The target was a helix-turn-helix protein from Eubacteriales, possibly a single domain of it: MQHRTGKWNERIRILRKQSKYSQKEVAGLLKISQRTYSDYETGRLRIPLERLILLARHYDCCMDYISGAGNVHKSFPQF

The starting design was a minibinder of 94 residues: SNETDRIFEEKMAELLKAAPELERLAKEYIERFKDEGARIFFELFFELLDAFLEEGKKYKGFSEKEKEEYVKNLKIVLEFVQELIQKLKAALAQ

Computed backbone of the complex, before any changes:
């Protein structure tokens, strides 16, 4: 199945929810308004790659799970 | 500035070389470990990386402020790509 750009907002929302952050908390992490962040999740704005990277580093979900870090109780976020 | 342009050329060349390597390693990792979360992350990541690279093709037409912002982000993207490559290589070696 070809992954369309119109689905990115849904994936971003799922990642946040699995990490148990509110939109306000994530906006604070990115140093942007909550409205701007909400627009990423609704698809009104495309999240810039550098902001996705900041989320990934903060959620620790990609780097630890890919590296096989010693915390076996964590799982990669699922969509 | 001339320095900004030099950094752009250097880092973009590195990124263009690294991106196919990252994609290959990510695909191998996802297939070997059947890691659905990694699959979802990398599918999103590469869609956004493609958009980032496409915007970079317009670099010569950027204002100086836009050039500086793009190069700042290019450094962030390249560093993360290089880290992912090393992490994937380590994971696939075991």
């Amino acid at each position: 199945m070809q992954h369309r750009t119109g689905k990115w907002n849904e994936r971003i929302r799922i990642l946040r929810k699995q990490s148990k952050y509110s939109q306000k908390e994530v906006a604070g992490l990115l140093k942007i308004s909550q409205r701007t962040y909400s627009d990423y999740e609704t698809g009104r704005l495309r999240i810039p790659l550098e902001r996705l990277i900041l989320l990934a580093r903060h959620y620790d979900c990609c780097m630890d799970y890919i590296s096989g870090a010693g915390n076996v109780h964590k799982s990669f976020p699922q969509f | 500035s001339n320095e900004t342009d030099r950094i752009f050329e250097e880092k973009m060349a590195e990124l263009l070389k690294a991106a196919p390597e990252l994609e290959r390693l990510a695909k191998e990792y996802i297939e070997r470990f059947k890691d659905e979360g990694a699959r979802i992350f990398f599918e999103l990541f590469f869609e956004l990386l493609d958009a980032f690279l496409e915007e970079g093709k317009k670099y010569k037409g950027f204002s100086e402020k836009e050039k500086e912002e793009y190069v700042k982000n290019l450094k962030i993207v390249l560093e993360f790509v290089q880290e992912l490559i090393q992490k994937l290589k380590a994971a696939l070696a075991q």

The site centred on a hydrophobic patch formed by the target's Leu49, Leu52, Ile53 and Ala56. The binder covered it with Phe41, Leu44, Phe45 and Leu48 from its second helix and Ile76, Val77 and Phe80 from its third. At the edges, binder Glu43 and Glu83 formed salt bridges with target Arg11 and Arg57, respectively. All structures and outcomes here were computed, so they are plausible predictions that no measurement has checked.

The first trial changed binder Ile76 to Val and Phe80 to Met, and predicted affinity decreased relative to the starting design. Val76 still lay against target Ile53, while Met80 kept target Ile53 and Arg57 but lost Ala56. A flexible methionine may have covered the patch less well than a flat ring, although the shorter side chain at position 76 could have shared the blame.

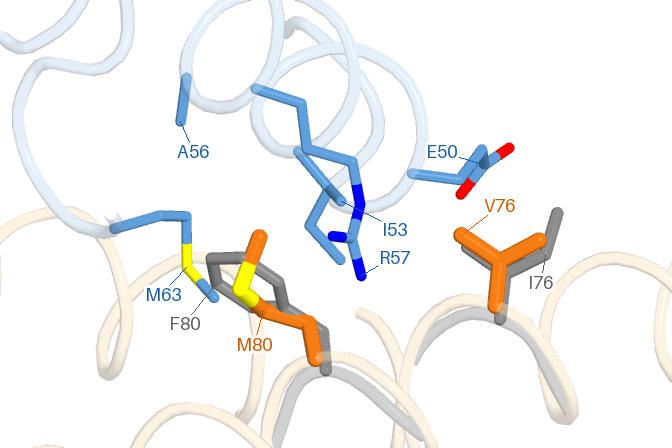
Phe80 to Met and Ile76 to Val near target Ile53, Ala56 and Arg57, with old side chains in gray, new ones in orange and target residues in blue. The close-ups each come from a single predicted structure, whose polar contacts are dashed; some don't hold up in repeat predictions, and the text doesn't count them.

The second trial, Phe80 to Trp alone, was a loss for modelled binding. Tryptophan met the same target residues as phenylalanine, Ile53, Ala56 and Arg57, but the binder settled in a different position. The larger ring may have fitted only at some cost to the surrounding interface.

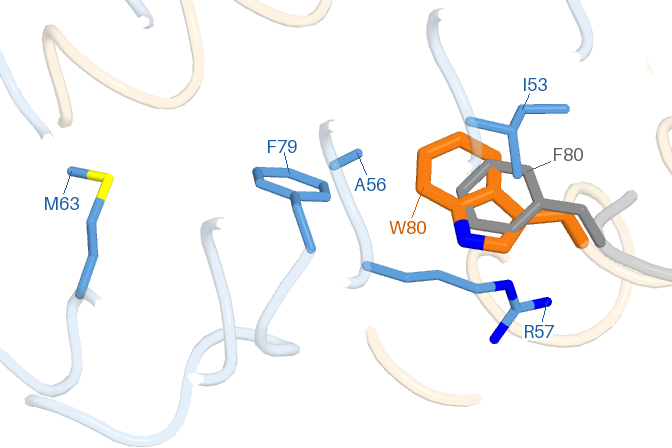
Phe80 to Trp beside target Ile53, Ala56 and Arg57.

Under Phe41 to Tyr, in the third trial, expected affinity went down. Phe41 had rested on target Leu52, Ala56 and Phe76, whereas the tyrosine lay against Phe79. The binder moved, separating its Ile40 from target Arg11 and its Phe45 from target Ile53. Tyrosine adds only a hydroxyl, but burying one without a partner is costly, which may explain why the ring left its hydrophobic seat.

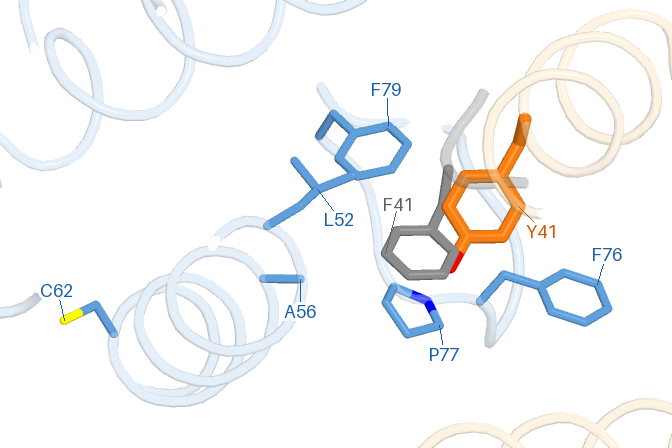
Phe41 to Tyr among target Leu52, Ala56, Phe76 and Phe79.

The fourth trial, Glu47 to Gln in the second helix, gave a binder likely on par with the starting design, which was still the best design so far. The glutamate had only grazed target Thr5, Trp8 and Arg11, and the glutamine settled against Trp8. Trading a charge for this closer contact brought no evident benefit, and the mutation was not kept.

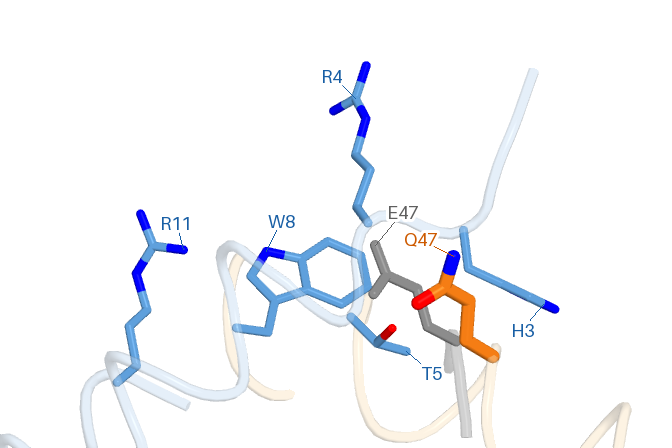
Glu47 to Gln near target Thr5, Trp8 and Arg11.

With Phe80 to Tyr and Lys87 to Gln in the fifth trial, predicted affinity stayed put. Tyr80 held on to target Ile53 and Arg57 but not Ala56. Further along the third helix, Gln87 reached target Ile66, where the lysine had had no lasting partner. Position 80 seemed able to accommodate a hydroxyl, though the two mutations could have offset each other.

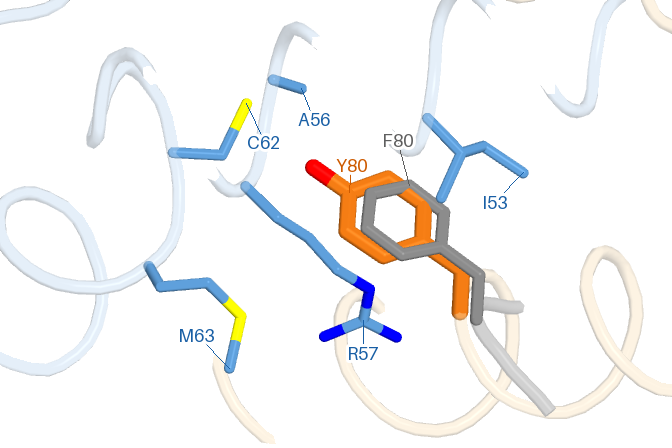
Phe80 to Tyr beside target Ile53, Ala56 and Arg57.

The sixth trial, Tyr29 to Phe in the first helix, was a non-event for computed binding. The tyrosine had brushed target Tyr65, and the phenylalanine leaned on target Ala69. Removing the hydroxyl made the ring more hydrophobic, but a small contact outside the central patch apparently counted for little.

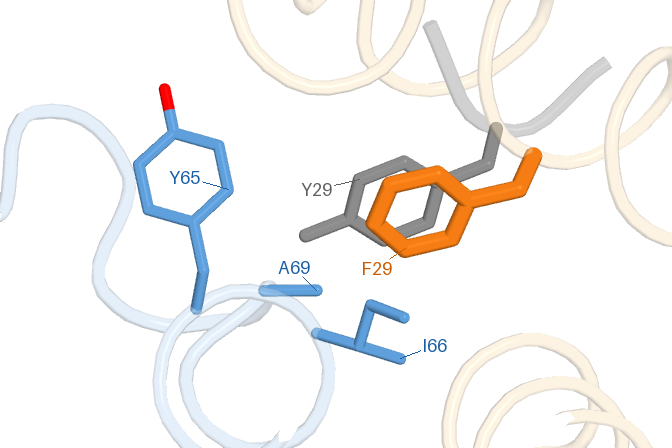
Tyr29 to Phe near target Tyr65, Ile66 and Ala69.

Under the seventh trial's Phe45 to Val and Val77 to Phe, predicted affinity fell. Both original residues had touched target Leu49 and Ile53. Val45 no longer reached the target reliably, and Phe77 met only Ile53. As the binder shifted, its Ile40 exchanged target Arg11 for Ile14 and Leu15, its Phe41 exchanged target Phe76 for Tyr59, and its Leu44 lost target Trp8. Moving the ring from one helix to the other preserved the composition but apparently spoiled the fit.

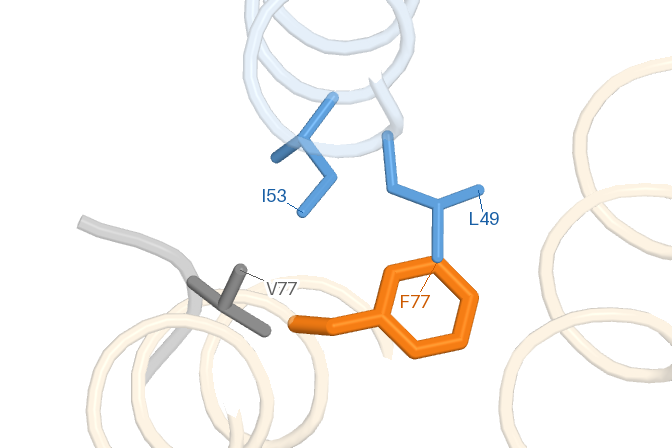
Val77 to Phe beside target Leu49 and Ile53.

Leu48 to Arg and Leu88 to Val, the eighth trial, produced a binder expected to match the best design so far. Arg48 retained the leucine's contacts with target Arg46, Leu49 and Leu52 and hydrogen-bonded to the backbone of Ile47, but it also brought a positive charge close to Arg46. In the repositioned binder, Val88 met target Phe76 and Phe41 gained target Pro77. Charge repulsion may have cancelled what the new contacts offered.

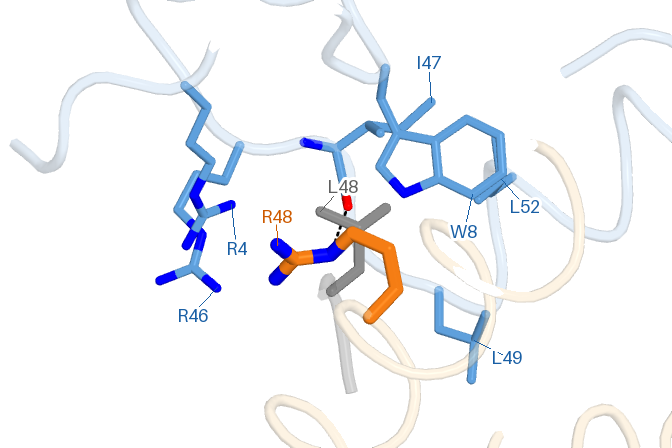
Leu48 to Arg among target Arg46, Ile47, Leu49 and Leu52.

When the ninth trial changed Phe80 to Asp and Lys87 to Val, predicted affinity decreased sharply. The variant could not be placed on the target with confidence, so there were no new contacts to interpret. Lys87 had made no stable contact, while Phe80 had covered target Ile53, Ala56 and Arg57. A short, charged aspartate over that largely hydrophobic surface was the likelier cause, though it was not tested alone.

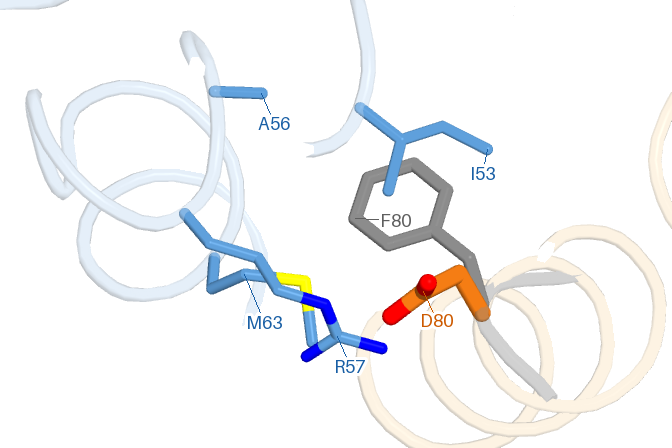
Phe80 to Asp, with the variant laid onto the earlier design's pose, near target Ile53, Ala56 and Arg57.

The tenth trial, Ala38 to Thr with Phe80 to Tyr, amounted to no real change in modelled binding. Ala38, in the second helix, had sat against target Phe76, but the binder shifted and the threonine only skimmed Pro77. Tyr80 again kept target Ile53 and Arg57 without Ala56. This suggested that a ring of about phenylalanine's size mattered more at position 80 than the Ala56 contact itself.

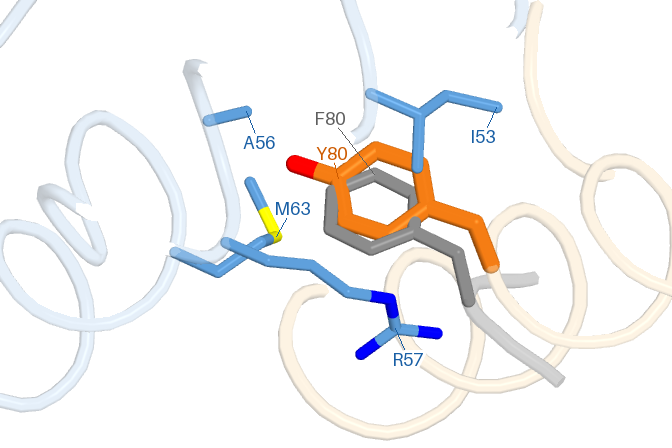
Phe80 to Tyr with target Ile53, Ala56, Arg57 and Met63.

Under Ala13 to Lys, in the eleventh trial, expected affinity held steady. This first-helix position had no consistent contact with the target before or after, so the added length and charge presumably had nothing to act on.

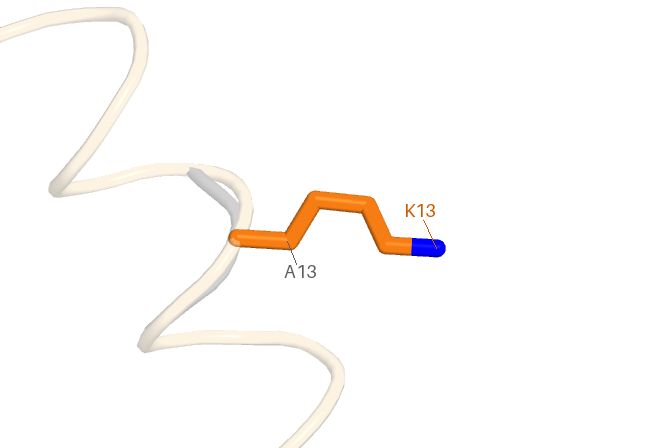
Ala13 to Lys, with the old binder laid onto the new pose and no target residue near enough to draw.

The twelfth trial, Phe41 to Met and Phe80 to Met, yielded what was likely a poorer binder than the best design so far. Position 41 gave up target Leu52, Ala56 and Phe76 for Ala69 and Phe79, and position 80 exchanged target Ala56 for Phe79. The binder moved, and its Phe52 came away from target Leu49. Neither mutation was isolated, but together they suggested that hydrophobicity could not substitute for the shape of the rings.

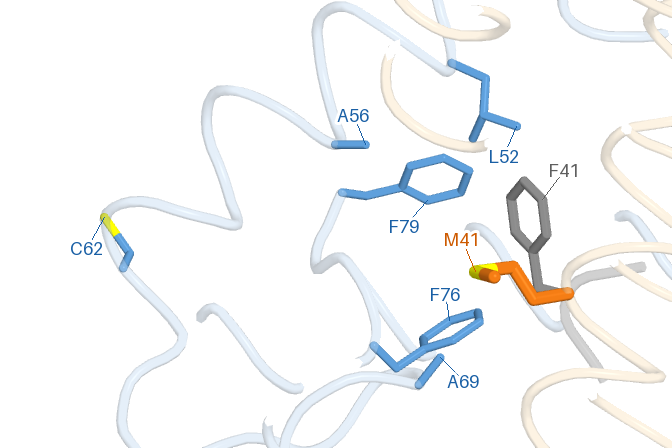
Phe41 to Met among target Leu52, Ala56, Ala69, Phe76 and Phe79.

With Gly37 to Arg in the thirteenth trial, predicted affinity increased. The glycine, early in the second helix, had scarcely reached target Pro77, whereas the arginine lay against target Gln18. Binder Ile40, Glu43 and Phe45 gained packing with target Leu15, Arg11 and Leu52, respectively, although binder Phe41 lost target Phe76. The long side chain probably extended the interface, and replacing glycine may also have steadied the helix. This variant became the best design so far.

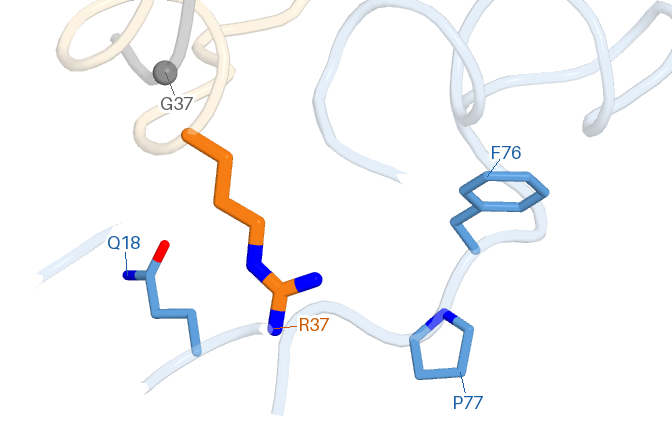
Gly37 to Arg near target Gln18, Phe76 and Pro77.

The fourteenth trial added Glu31 to Lys and Phe33 to Thr to the Arg37 design, and was neither gain nor loss for computed binding. Position 31 stayed clear of the target with either charge. Phe33 had touched target His73 and the threonine did not, so that first-helix contact appeared dispensable. Neither mutation was retained.

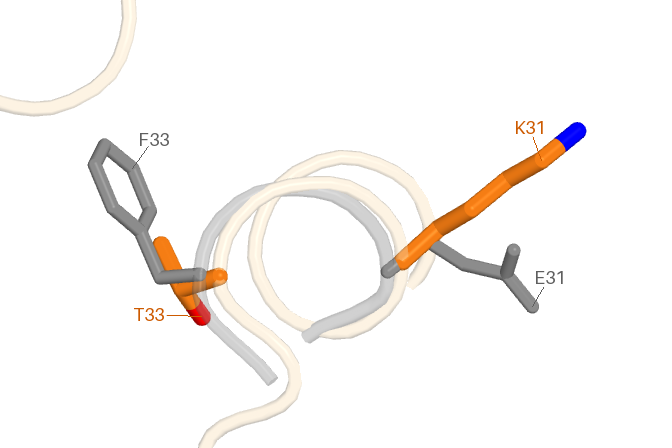
Phe33 to Thr and Glu31 to Lys, with the old binder laid onto the new pose and no target residue near enough to draw.

Under Tyr29 to His and Leu48 to Val, in the fifteenth trial, predicted affinity went up. In the Arg37 design, Tyr29 had touched and hydrogen-bonded to target His73, while the histidine lay against Ile66. Val48 kept target Leu49 and Leu52 but released Arg46 and Ile47. Binder Phe45 also lost target Leu52, and binder Asn73 lost its hydrogen bond to target Glu50. These changes, mostly losses, did not explain the improvement, and neither mutation could be credited alone. Both were carried forward with Arg37.

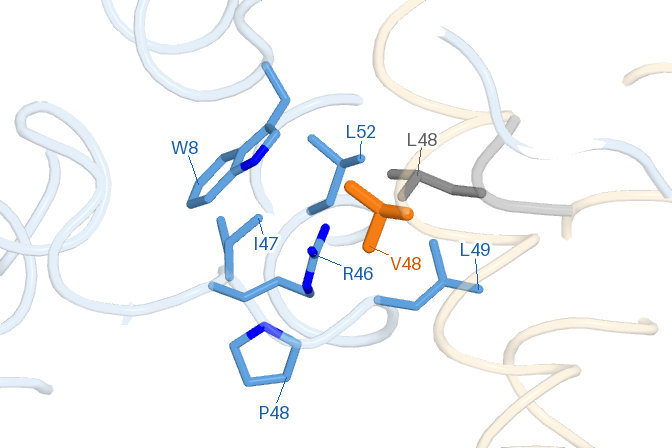
Leu48 to Val among target Trp8, Arg46, Ile47, Leu49 and Leu52.

Val77 to Ala and Lys87 to Arg, the sixteenth trial, gave a binder predicted to improve on the best design so far. Ala77 made only glancing contact with target Leu49 and Ile53, where the valine had packed. Arg87, unlike the unengaged lysine, formed a salt bridge with target Asp60 and rested on Phe76. Elsewhere, binder Asp50 lost target His3. Arginine's flat, charged tip suits both carboxylates and aromatic rings, making it a plausible source of the gain, though the alanine may have contributed. Both mutations were kept.

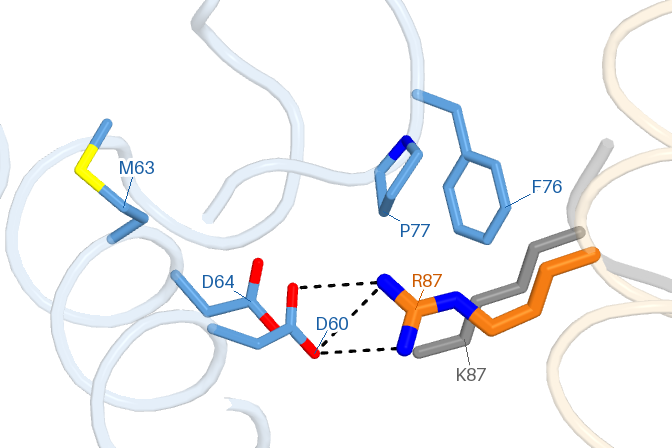
Lys87 to Arg near target Asp60, Asp64 and Phe76.

When the seventeenth trial changed Ala51 to Asn, expected affinity stayed where it was. Both side chains on the second helix only brushed target Arg46, and binder Glu47 lost its contact with target Arg4. The amide apparently found no useful partner, and alanine remained.

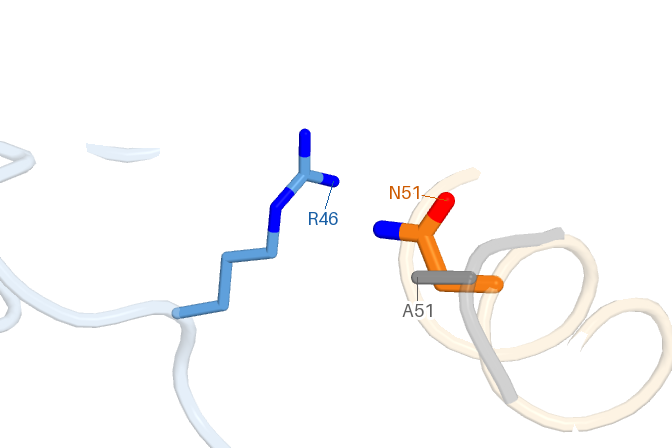
Ala51 to Asn beside target Arg46.

The eighteenth trial, Glu79 to Arg and Ala91 to Ser, made no real difference to modelled binding. These third-helix residues had been in faint contact with target Arg57 and Phe76, respectively, and their replacements had no regular partners. Such marginal contacts seemed to contribute little, and the pair was set aside.

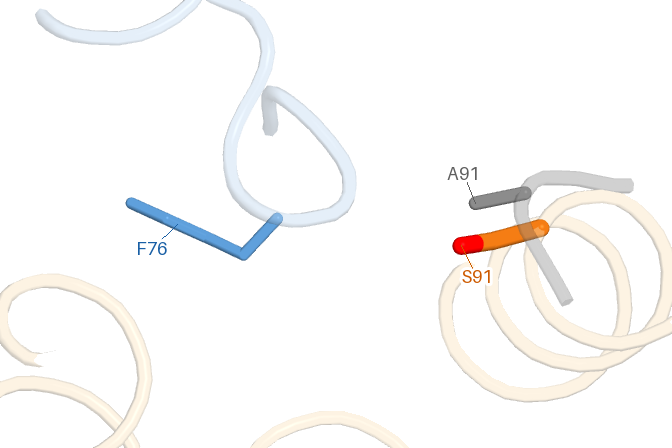
Ala91 to Ser beside target Phe76.

The best design overall came from the sixteenth trial and carried Tyr29 to His, Gly37 to Arg, Leu48 to Val, Val77 to Ala and Lys87 to Arg. It was predicted to bind far better than the starting design, with a confidently modelled interface, and had this sequence: SNETDRIFEEKMAELLKAAPELERLAKEHIERFKDERARIFFELFFEVLDAFLEEGKKYKGFSEKEKEEYVKNLKIALEFVQELIQRLKAALAQ

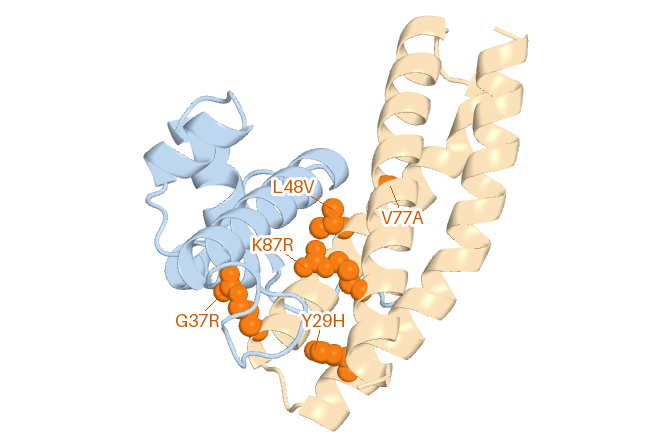
The whole final complex, with the target in pale blue, the binder in pale orange and the side chains that differ from the start as orange spheres.

Against this target, the predictions favored a hydrophobic core with well-placed phenylalanines. In the final model, binder Phe41 sat on target Leu15, Ala56 and Phe79, binder Phe45 on target Leu49 and Ile53, and binder Phe80 on target Ile53, Ala56 and Arg57. The binder's aliphatic Ile40, Leu44, Val48 and Ile76 filled in around them. Tyrosine appeared tolerable at position 80, and alanine sufficed at 77 alongside Arg87.

Around that core, they favored long polar side chains with matching partners: binder Glu43 and Glu83 for target Arg11 and Arg57, binder Arg87 for target Asp60, and binder Arg37, which in the final model hydrogen-bonded to target Gln18, Ser19 and the backbone of Phe79. Binder His29 added a hydrogen bond to the backbone of target Phe76. Of the retained mutations, only Gly37 to Arg was tested alone.

The predictions argued against tyrosine at binder position 41 and tryptophan at 80. On the less direct evidence of paired mutations, they also disfavored methionine at those positions, moving the ring from 45 to 77 and, most strongly, aspartate at 80.